The binder covered an exposed strand near the N terminus of the target, a transposase family protein from Komagataeibacter, together with the largely hydrophobic patch beside it. All structures and binding effects described here were predicted, not measured, and may be mistaken.

Target sequence: MQIEASLRDRSAICPDCHIRTQRIHSLYRRTLSDLPWQGRRVTLRVSSFRLYCNTAGCRRRTFVIPLSDMTVPSGRHTMRLTDLHHYVAHALGGSAGARMAGRLRCPVSADTLIRRLLSRMSGKPSARSPRVLGVDDWAWRRG

Starting binder, an 89-residue minibinder: LPHTFRETLRVPVRNPATGRIEIVVLPDVIIEDPGEGTFSQENENFTIRMPLPPSLRGRSPEARRPRLVRDLRDAARFIIELFFPPRRQ

A model of the two together, with the target as the first chain:
Amino acid sequence: MQIEASLRDRSAICPDCHIRTQRIHSLYRRTLSDLPWQGRRVTLRVSSFRLYCNTAGCRRRTFVIPLSDMTVPSGRHTMRLTDLHHYVAHALGGSAGARMAGRLRCPVSADTLIRRLLSRMSGKPSARSPRVLGVDDWAWRRG
Amino acid sequence: LPHTFRETLRVPVRNPATGRIEIVVLPDVIIEDPGEGTFSQENENFTIRMPLPPSLRGRSPEARRPRLVRDLRDAARFIIELFFPPRRQ
């Protein structure tokens, strides 16, 4: 399911000088994937604006209206979809994880799953118990 | 049959600064339901266009309306959380 949204608000605060502007430079479009909605795969295409900063003395010429903290910087996935992919990669690994994510209507490549797993291991420590790593028990029960 | 109607959407939205659920009220949302293809909503801040669920094909406008309103509310929540998050109060 593809959802198209267009923002009508054409103003934002410059990240460098903190002065509000509404002078449009160009259209800005971002594509995001989210968790399935009622069992349907979701892709959201959001149209917004890149704005000029017109403040005298400010070195920034243009900027895009920033997204909230629902996405990682430059990411194509919502944080909740990324969290699901992390869990899937941790429990099933890349190849089986990718098959499961596809069945759950939130497809992701095996390479992306592995990259997300490796990124988390080098980043903030997990609060989860080490017993979650009993995935080797799970794999051996495969009959 | 095509159908255009108005709704006030009450949208439960997570405030990212506090973690609490707040109700965002979108008054005078104009909903366009052509009965096939793509249906849409327009309010003061944004527009949304979505494909009509296949299960609603051939249904009356009255039968489609509750589902369209629900789907648009869910989409609006996503847009509000991304671009118009509730501020501190």
């Amino acid at each position: 399911m593809q959802i198209e949204a267009s923002l009508r608000d054409r103003s934002a605060i410059c990240p460098d000088c903190h002065i509000r502007t509404q002078r449009i430079h160009s259209l800005y479009r971002r594509t995001l994937s989210d968790l399935p909605w009622q069992g349907r795969r979701v892709t959201l295409r959001v149209s917004s604006f890149r704005l000029y900063c017109n403040t005298a003395g400010c070195r920034r010429r243009t900027f895009v209206i920033p997204l909230s903290d629902m996405t990682v910087p430059s990411g194509r996935h919502t944080m909740r979809l990324t969290d699901l992919h992390h869990y899937v990669a941790h429990a099933l690994g890349g190849s089986a994880g990718a098959r499961m994510a596809g069945r759950l209507r939130c497809p992701v490549s095996a390479d992306t799953l592995i990259r997300r797993l490796l990124s988390r291991m080098s980043g903030k420590p997990s609060a989860r118990s080490p017993r979650v790593l009993g995935v080797d028990d799970w794999a051996w029960r495969r009959g | 049959l095509p159908h255009t109607f108005r709704e006030t959407l009450r949208v439960p939205v997570r405030n990212p600064a506090t973690g609490r659920i707040e109700i965002v009220v979108l008054p005078d949302v104009i909903i366009e339901d052509p009965g096939e293809g793509t249906f849409s909503q327009e309010n003061e801040n944004f527009t949304i266009r979505m494909p009509l669920p296949p299960s609603l094909r051939g249904r009356s406008p009255e039968a489609r309306r509750p589902r369209l309103v629900r789907d648009l509310r869910d989409a609006a929540r996503f847009i509000i959380e991304l671009f118009f998050p509730p501020r501190r109060q």

The binder's fifth strand paired with the target strand from E4 to R8, while its helix laid F78, I79, L82 and F83 on the patch. Each step changed the parent, meaning the best design so far.

## Step 1: D71M/D74T/I79N

D71M/D74T/I79N versus the parent: predicted to be far worse. No reliable pose emerged. In the binder's helix, D71 had formed a salt bridge with target R40, D74 had only grazed the target, and I79 had rested on target A5 and L44. Putting polar asparagine on that nonpolar surface may have been costly.

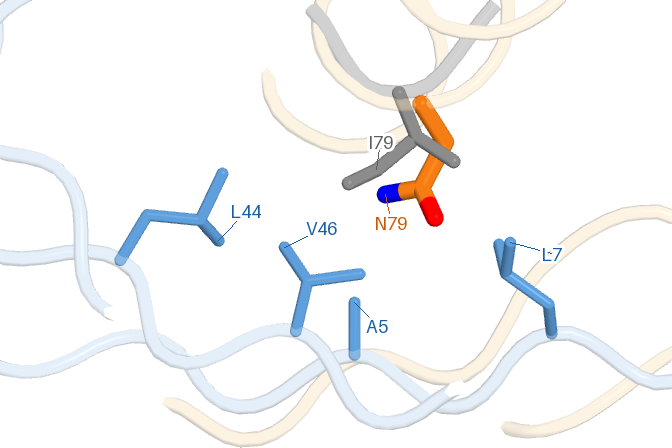
I79N near target A5, L7, L44 and V46, with the old side chain gray, the new one orange and target residues blue. Each close-up shows one of several predicted models, with close polar atoms joined by dashes; a bond that most other predictions lack is treated as absent in the text.

## Step 2: E42D/R49Q/E81R

The thing to know about E42D/R49Q/E81R is that it weakened the predicted interaction. The pose shifted, and the shorter D42 lost the salt bridge to target R8. Q49 no longer made the backbone hydrogen bond to target E4. In the helix, E81 had touched target S68 and M70, whereas R81 sat near target R80, probably bringing charge repulsion.

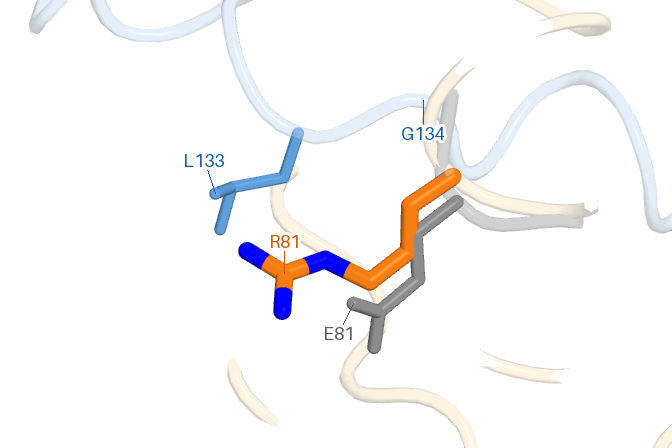
E81R with target L133 and G134.

## Step 3: E42G/I48R/P51Y

Here's what E42G/I48R/P51Y did to this binder: it sharply lowered predicted affinity. The binder could not be placed with confidence. Glycine removed the side chain that had paired with target R8. On the pairing strand, P51 had lain against target M1, while I48 had made little contact and may have mattered more to the binder's fold.

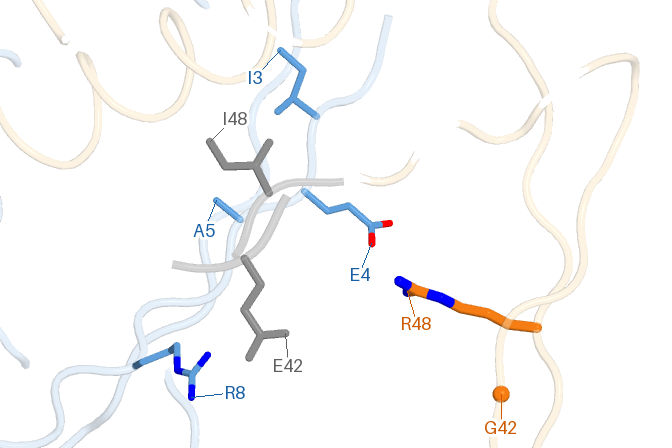
I48R and E42G near target I3, E4, A5 and R8.

## Step 4: N43F/F46D/M50F

Against the parent, N43F/F46D/M50F was computed to be much worse, with no dependable pose. Binder N43 had hydrogen-bonded through its backbone to target R8, F46 had covered target L7, and M50 had touched target M1 and I3. Replacing a ring with a charge beside a leucine was one plausible cause.

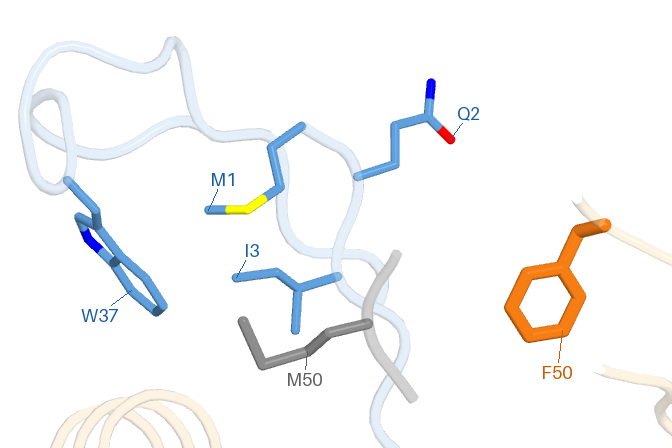
M50F near target M1, Q2, I3 and W37.

## Step 5: R49P/F78Y/I79T

R49P/F78Y/I79T greatly weakened the modelled interaction and left the pose uncertain. Proline lacks the amide hydrogen used in strand pairing, so it probably disrupted the bond from binder R49 to target E4. The helix changes added hydroxyls where F78 had met target D34, W37, L44 and T78, and where I79 had met target A5 and L44.

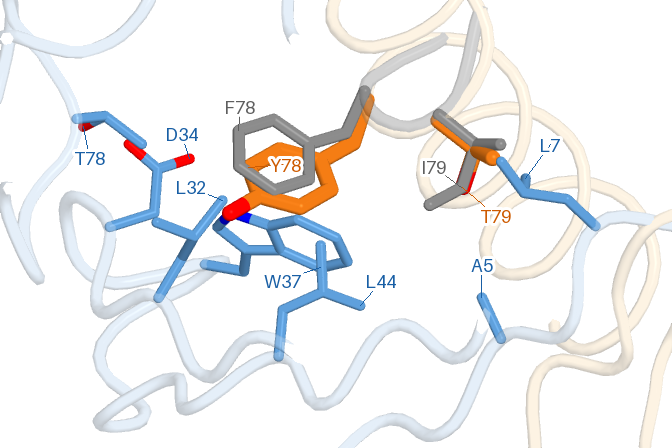
F78Y and I79T near target A5, D34, W37, L44 and T78.

## Step 6: N43W/R77E/L82N

Here's what N43W/R77E/L82N did: it lowered predicted affinity. No trustworthy pose remained. R77E removed a positive charge near target R80, seemingly a benefit. However, L82N put a polar group where leucine had nestled against target L32 and T71, and N43W added bulk beside target R8. Either could have outweighed any gain.

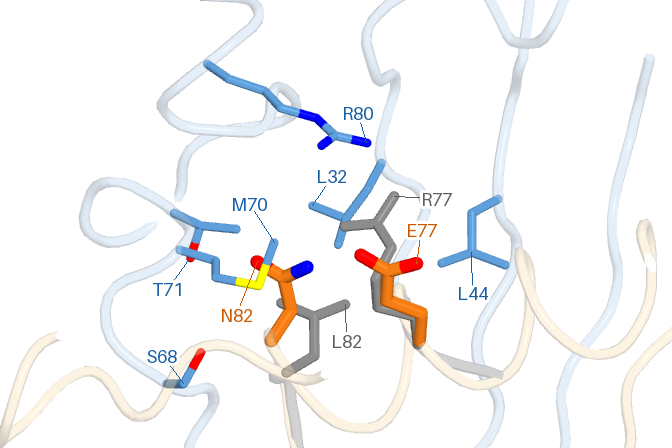
L82N and R77E near target L32, S68, M70, T71 and R80.

## Step 7: N43W/M50W/F83Y

N43W/M50W/F83Y versus the parent: predicted to be worse. In a shifted pose, binder W43 lost the bond to target R8, and W50 kept target M1 but not I3. Binder F83 had sat among target L7, V46 and L67, whereas Y83 touched V46 and M70. Its hydroxyl may have suited that greasy site poorly. The salt bridges to target R8 and R40 also disappeared.

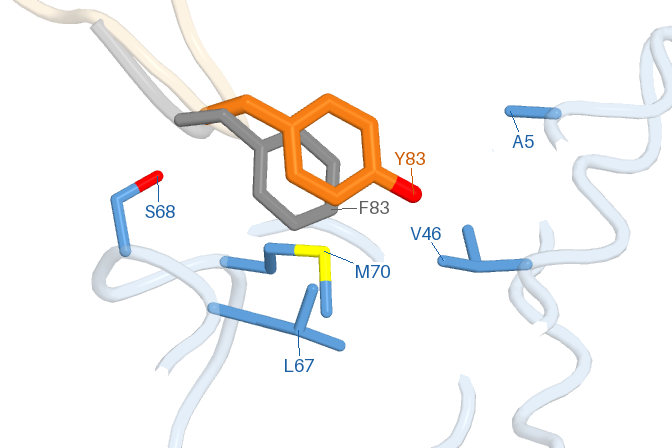
F83Y with target A5, V46, L67, S68 and M70.

## Step 8: Q41M

The thing to know about Q41M is that it left the predicted interaction about the same. Neither side chain at this position in the fourth strand made lasting target contact. Elsewhere, a salt bridge from binder R49 to target E4 appeared and the one to target R40 vanished. The change was not kept.

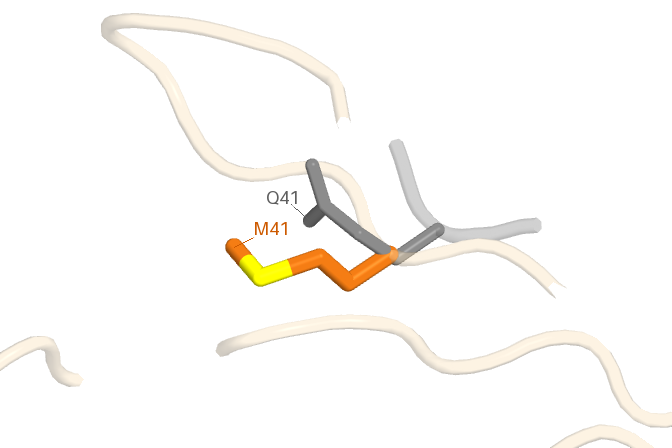
Q41M, with no target residue close enough to draw.

## Step 9: A75I/L82V/F84H

With A75I/L82V/F84H, predicted affinity fell. The pose moved, and binder I75 reached target I3 as well as W37. The shorter V82 kept its backbone bond to target S68 but traded L32 and T71 for M70. Just past the helix, H84 lay against target S68, where F84 had covered L7. Poorer hydrophobic coverage was a likely explanation.

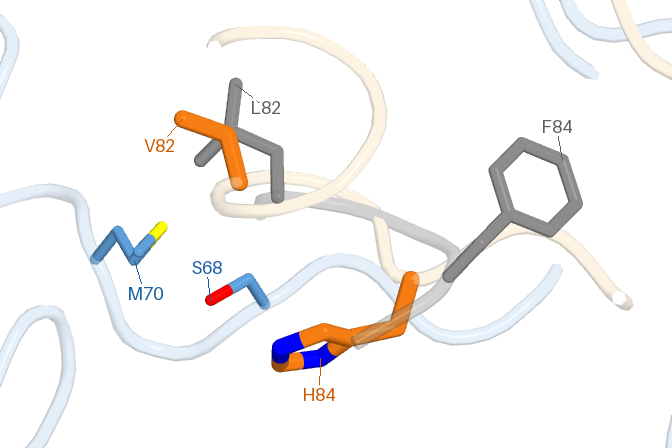
L82V and F84H with target S68 and M70.

## Step 10: N43G/M50R/L82D

Compared with the parent, N43G/M50R/L82D was predicted to be far worse, and it had no convincing pose. Charges replaced the binder's nonpolar contacts with target M1 and I3 at position 50, and with target L32 and T71 at position 82. Burying them would probably have been expensive, and glycine may have loosened the backbone beside target R8.

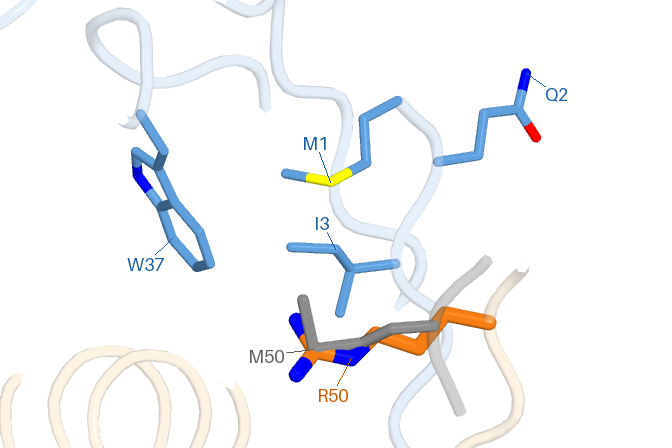
M50R near target M1, Q2, I3 and W37.

## Step 11: N45Y/F46E/F84H

N45Y/F46E/F84H severely weakened the computed interaction, and no pose could be assigned reliably. Binder N45 had made a backbone hydrogen bond with target R8. F46 and F84 had both leaned on target L7, so making both polar plausibly stripped that leucine of much of its cover.

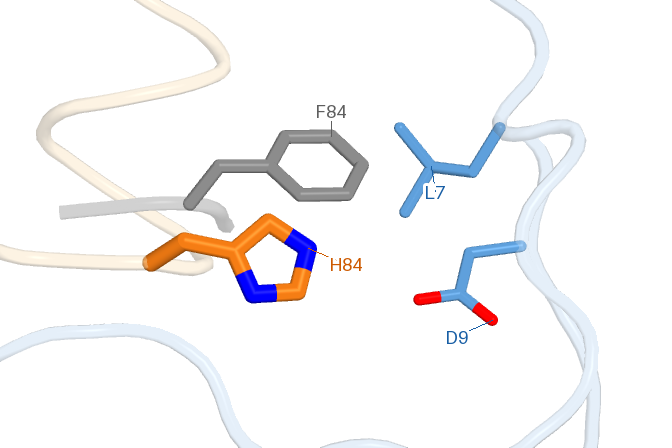
F84H near target L7 and D9.

## Step 12: E32D/M50L/F78M

Here's what E32D/M50L/F78M did to this binder: it greatly raised predicted affinity. Position 32, in the third strand, made no steady target contact before or after. As the pose shifted, binder L50 kept target I3 and released M1. M78 kept target W37 but exchanged D34, L44 and T78 for I3 and V42, and binder A75 also moved onto I3. This hydrophobic cluster may have explained the gain, which came despite losing the salt bridge to target R40. The variant became the parent.

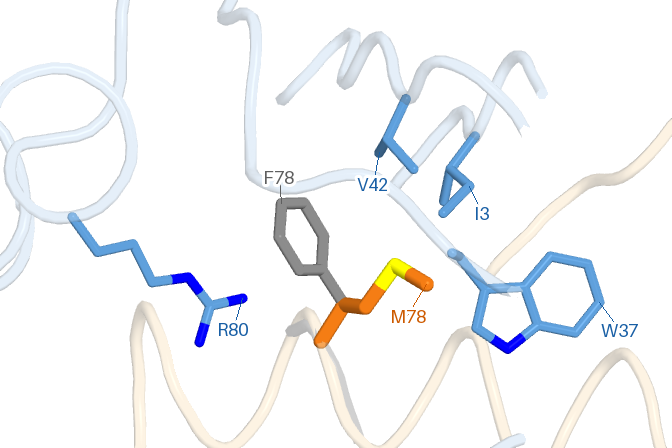
F78M with target I3, W37, V42 and R80.

## Step 13: R49P/M78Y/F84V

R49P/M78Y/F84V versus the new parent: predicted to be far worse. The binder adopted a different pose. P49 lost the backbone bond to target E4, and V84 left target L7 for W140. Y78 added hydrogen bonds to target D34, L35 and R80, but these apparently did not make up for the disturbed strand pairing.

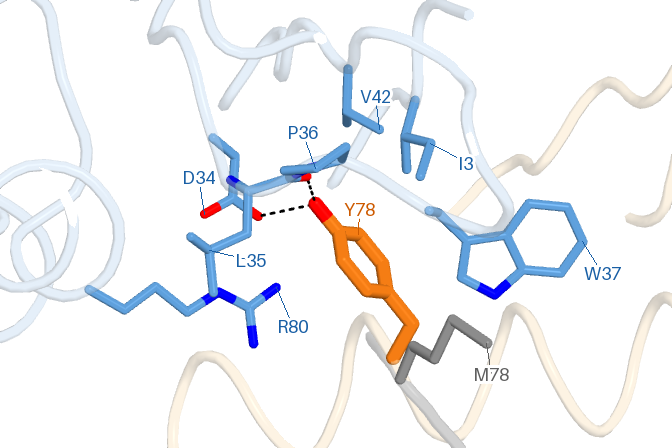
M78Y with target I3, D34, L35, W37, V42 and R80.

## Step 14: M78F

The thing to know about M78F is that it strengthened the predicted interaction. The restored phenylalanine kept target I3, W37 and V42 and added D34. With a shift in pose, binder I79 reached target I3 and L82 reached target L44. The rigid ring probably filled the site better than methionine. This became the parent, and it implied that the gain in step 12 came from M50L, E32D or both.

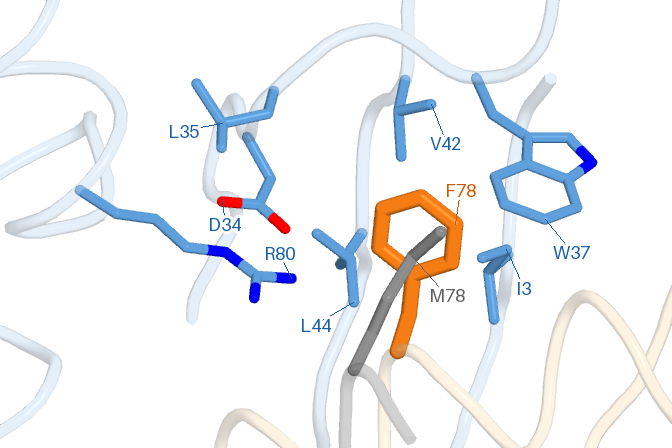
M78F with target I3, D34, W37, V42 and L44.

## Step 15: T47Q/F78W/L82Y

T47Q/F78W/L82Y cut predicted affinity steeply. Binder Q47 preserved the backbone bond to target S6. In a shifted pose, however, W78 touched only target L35, abandoning I3, D34, W37 and V42. Y82 gained a hydrogen bond to target R80 but lost D34, L44 and S68. Together, the larger rings may have overfilled the patch.

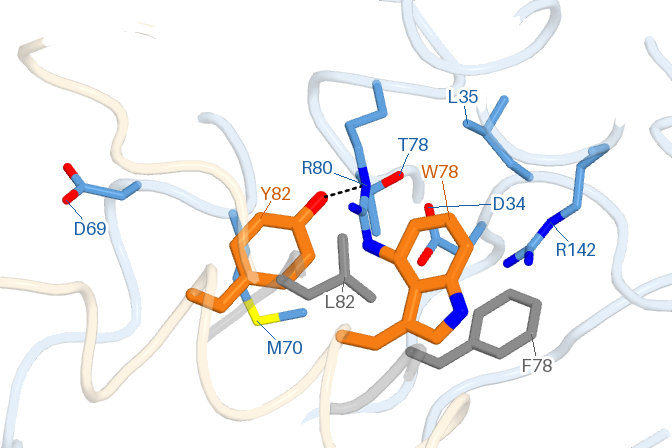
L82Y and F78W with target D34, L35, M70, T78 and R80.

## Step 16: E22Y

Against the parent, E22Y was computed to be much worse. Binder E22, in the second strand, had made no stable target contact. Y22 lay on target S6, L7, V46, L67, D69 and M70 and hydrogen-bonded to D69, but in a different pose. It may have competed for the site that binder F83 had occupied, though the contacts alone did not explain the loss.

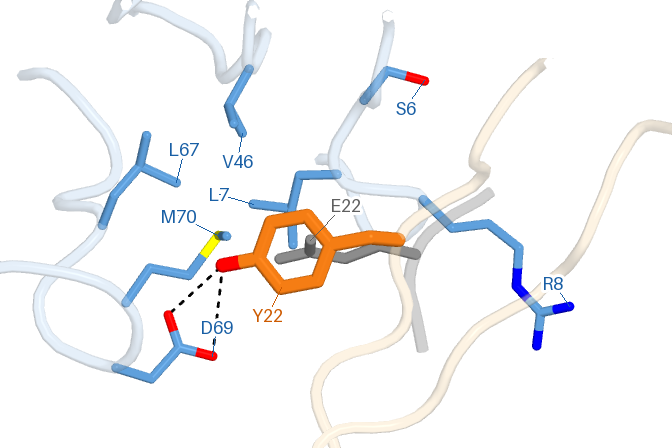
E22Y with target S6, L7, V46, L67, D69 and M70.

## What the target wanted

The best design came from step 14 and differed from the start only by E32D/M50L. It had a confidently modelled interface and was predicted to bind far better than the start.

Final sequence: LPHTFRETLRVPVRNPATGRIEIVVLPDVIIDDPGEGTFSQENENFTIRLPLPPSLRGRSPEARRPRLVRDLRDAARFIIELFFPPRRQ

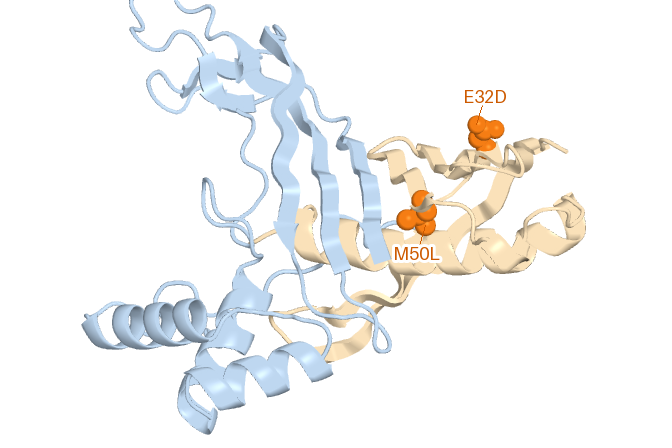
The final complex, with the target pale blue, the binder pale orange and the side chains that differ from the start as orange spheres.

The predictions favored an intact strand pairing, with binder N43, N45, T47 and R49 making backbone bonds along target E4, S6 and R8, and glutamate at 42 reaching target R8. Beside it they favored nonpolar binder side chains: L50, A75, F78 and I79 around target I3, F46, F83 and F84 on target L7, and L82 against target L44 and M70. At 78, which also covered target W37 and V42, phenylalanine was preferred to methionine. Binder E81 paired with target R80, while the salt bridge to target R40 appeared dispensable.

The predictions disfavored proline at 49, polar or charged groups at the hydrophobic positions, larger rings at 50, 78 and 82, and tyrosine at 22. Except for the last, these were tested only alongside other changes, so their individual costs remained uncertain.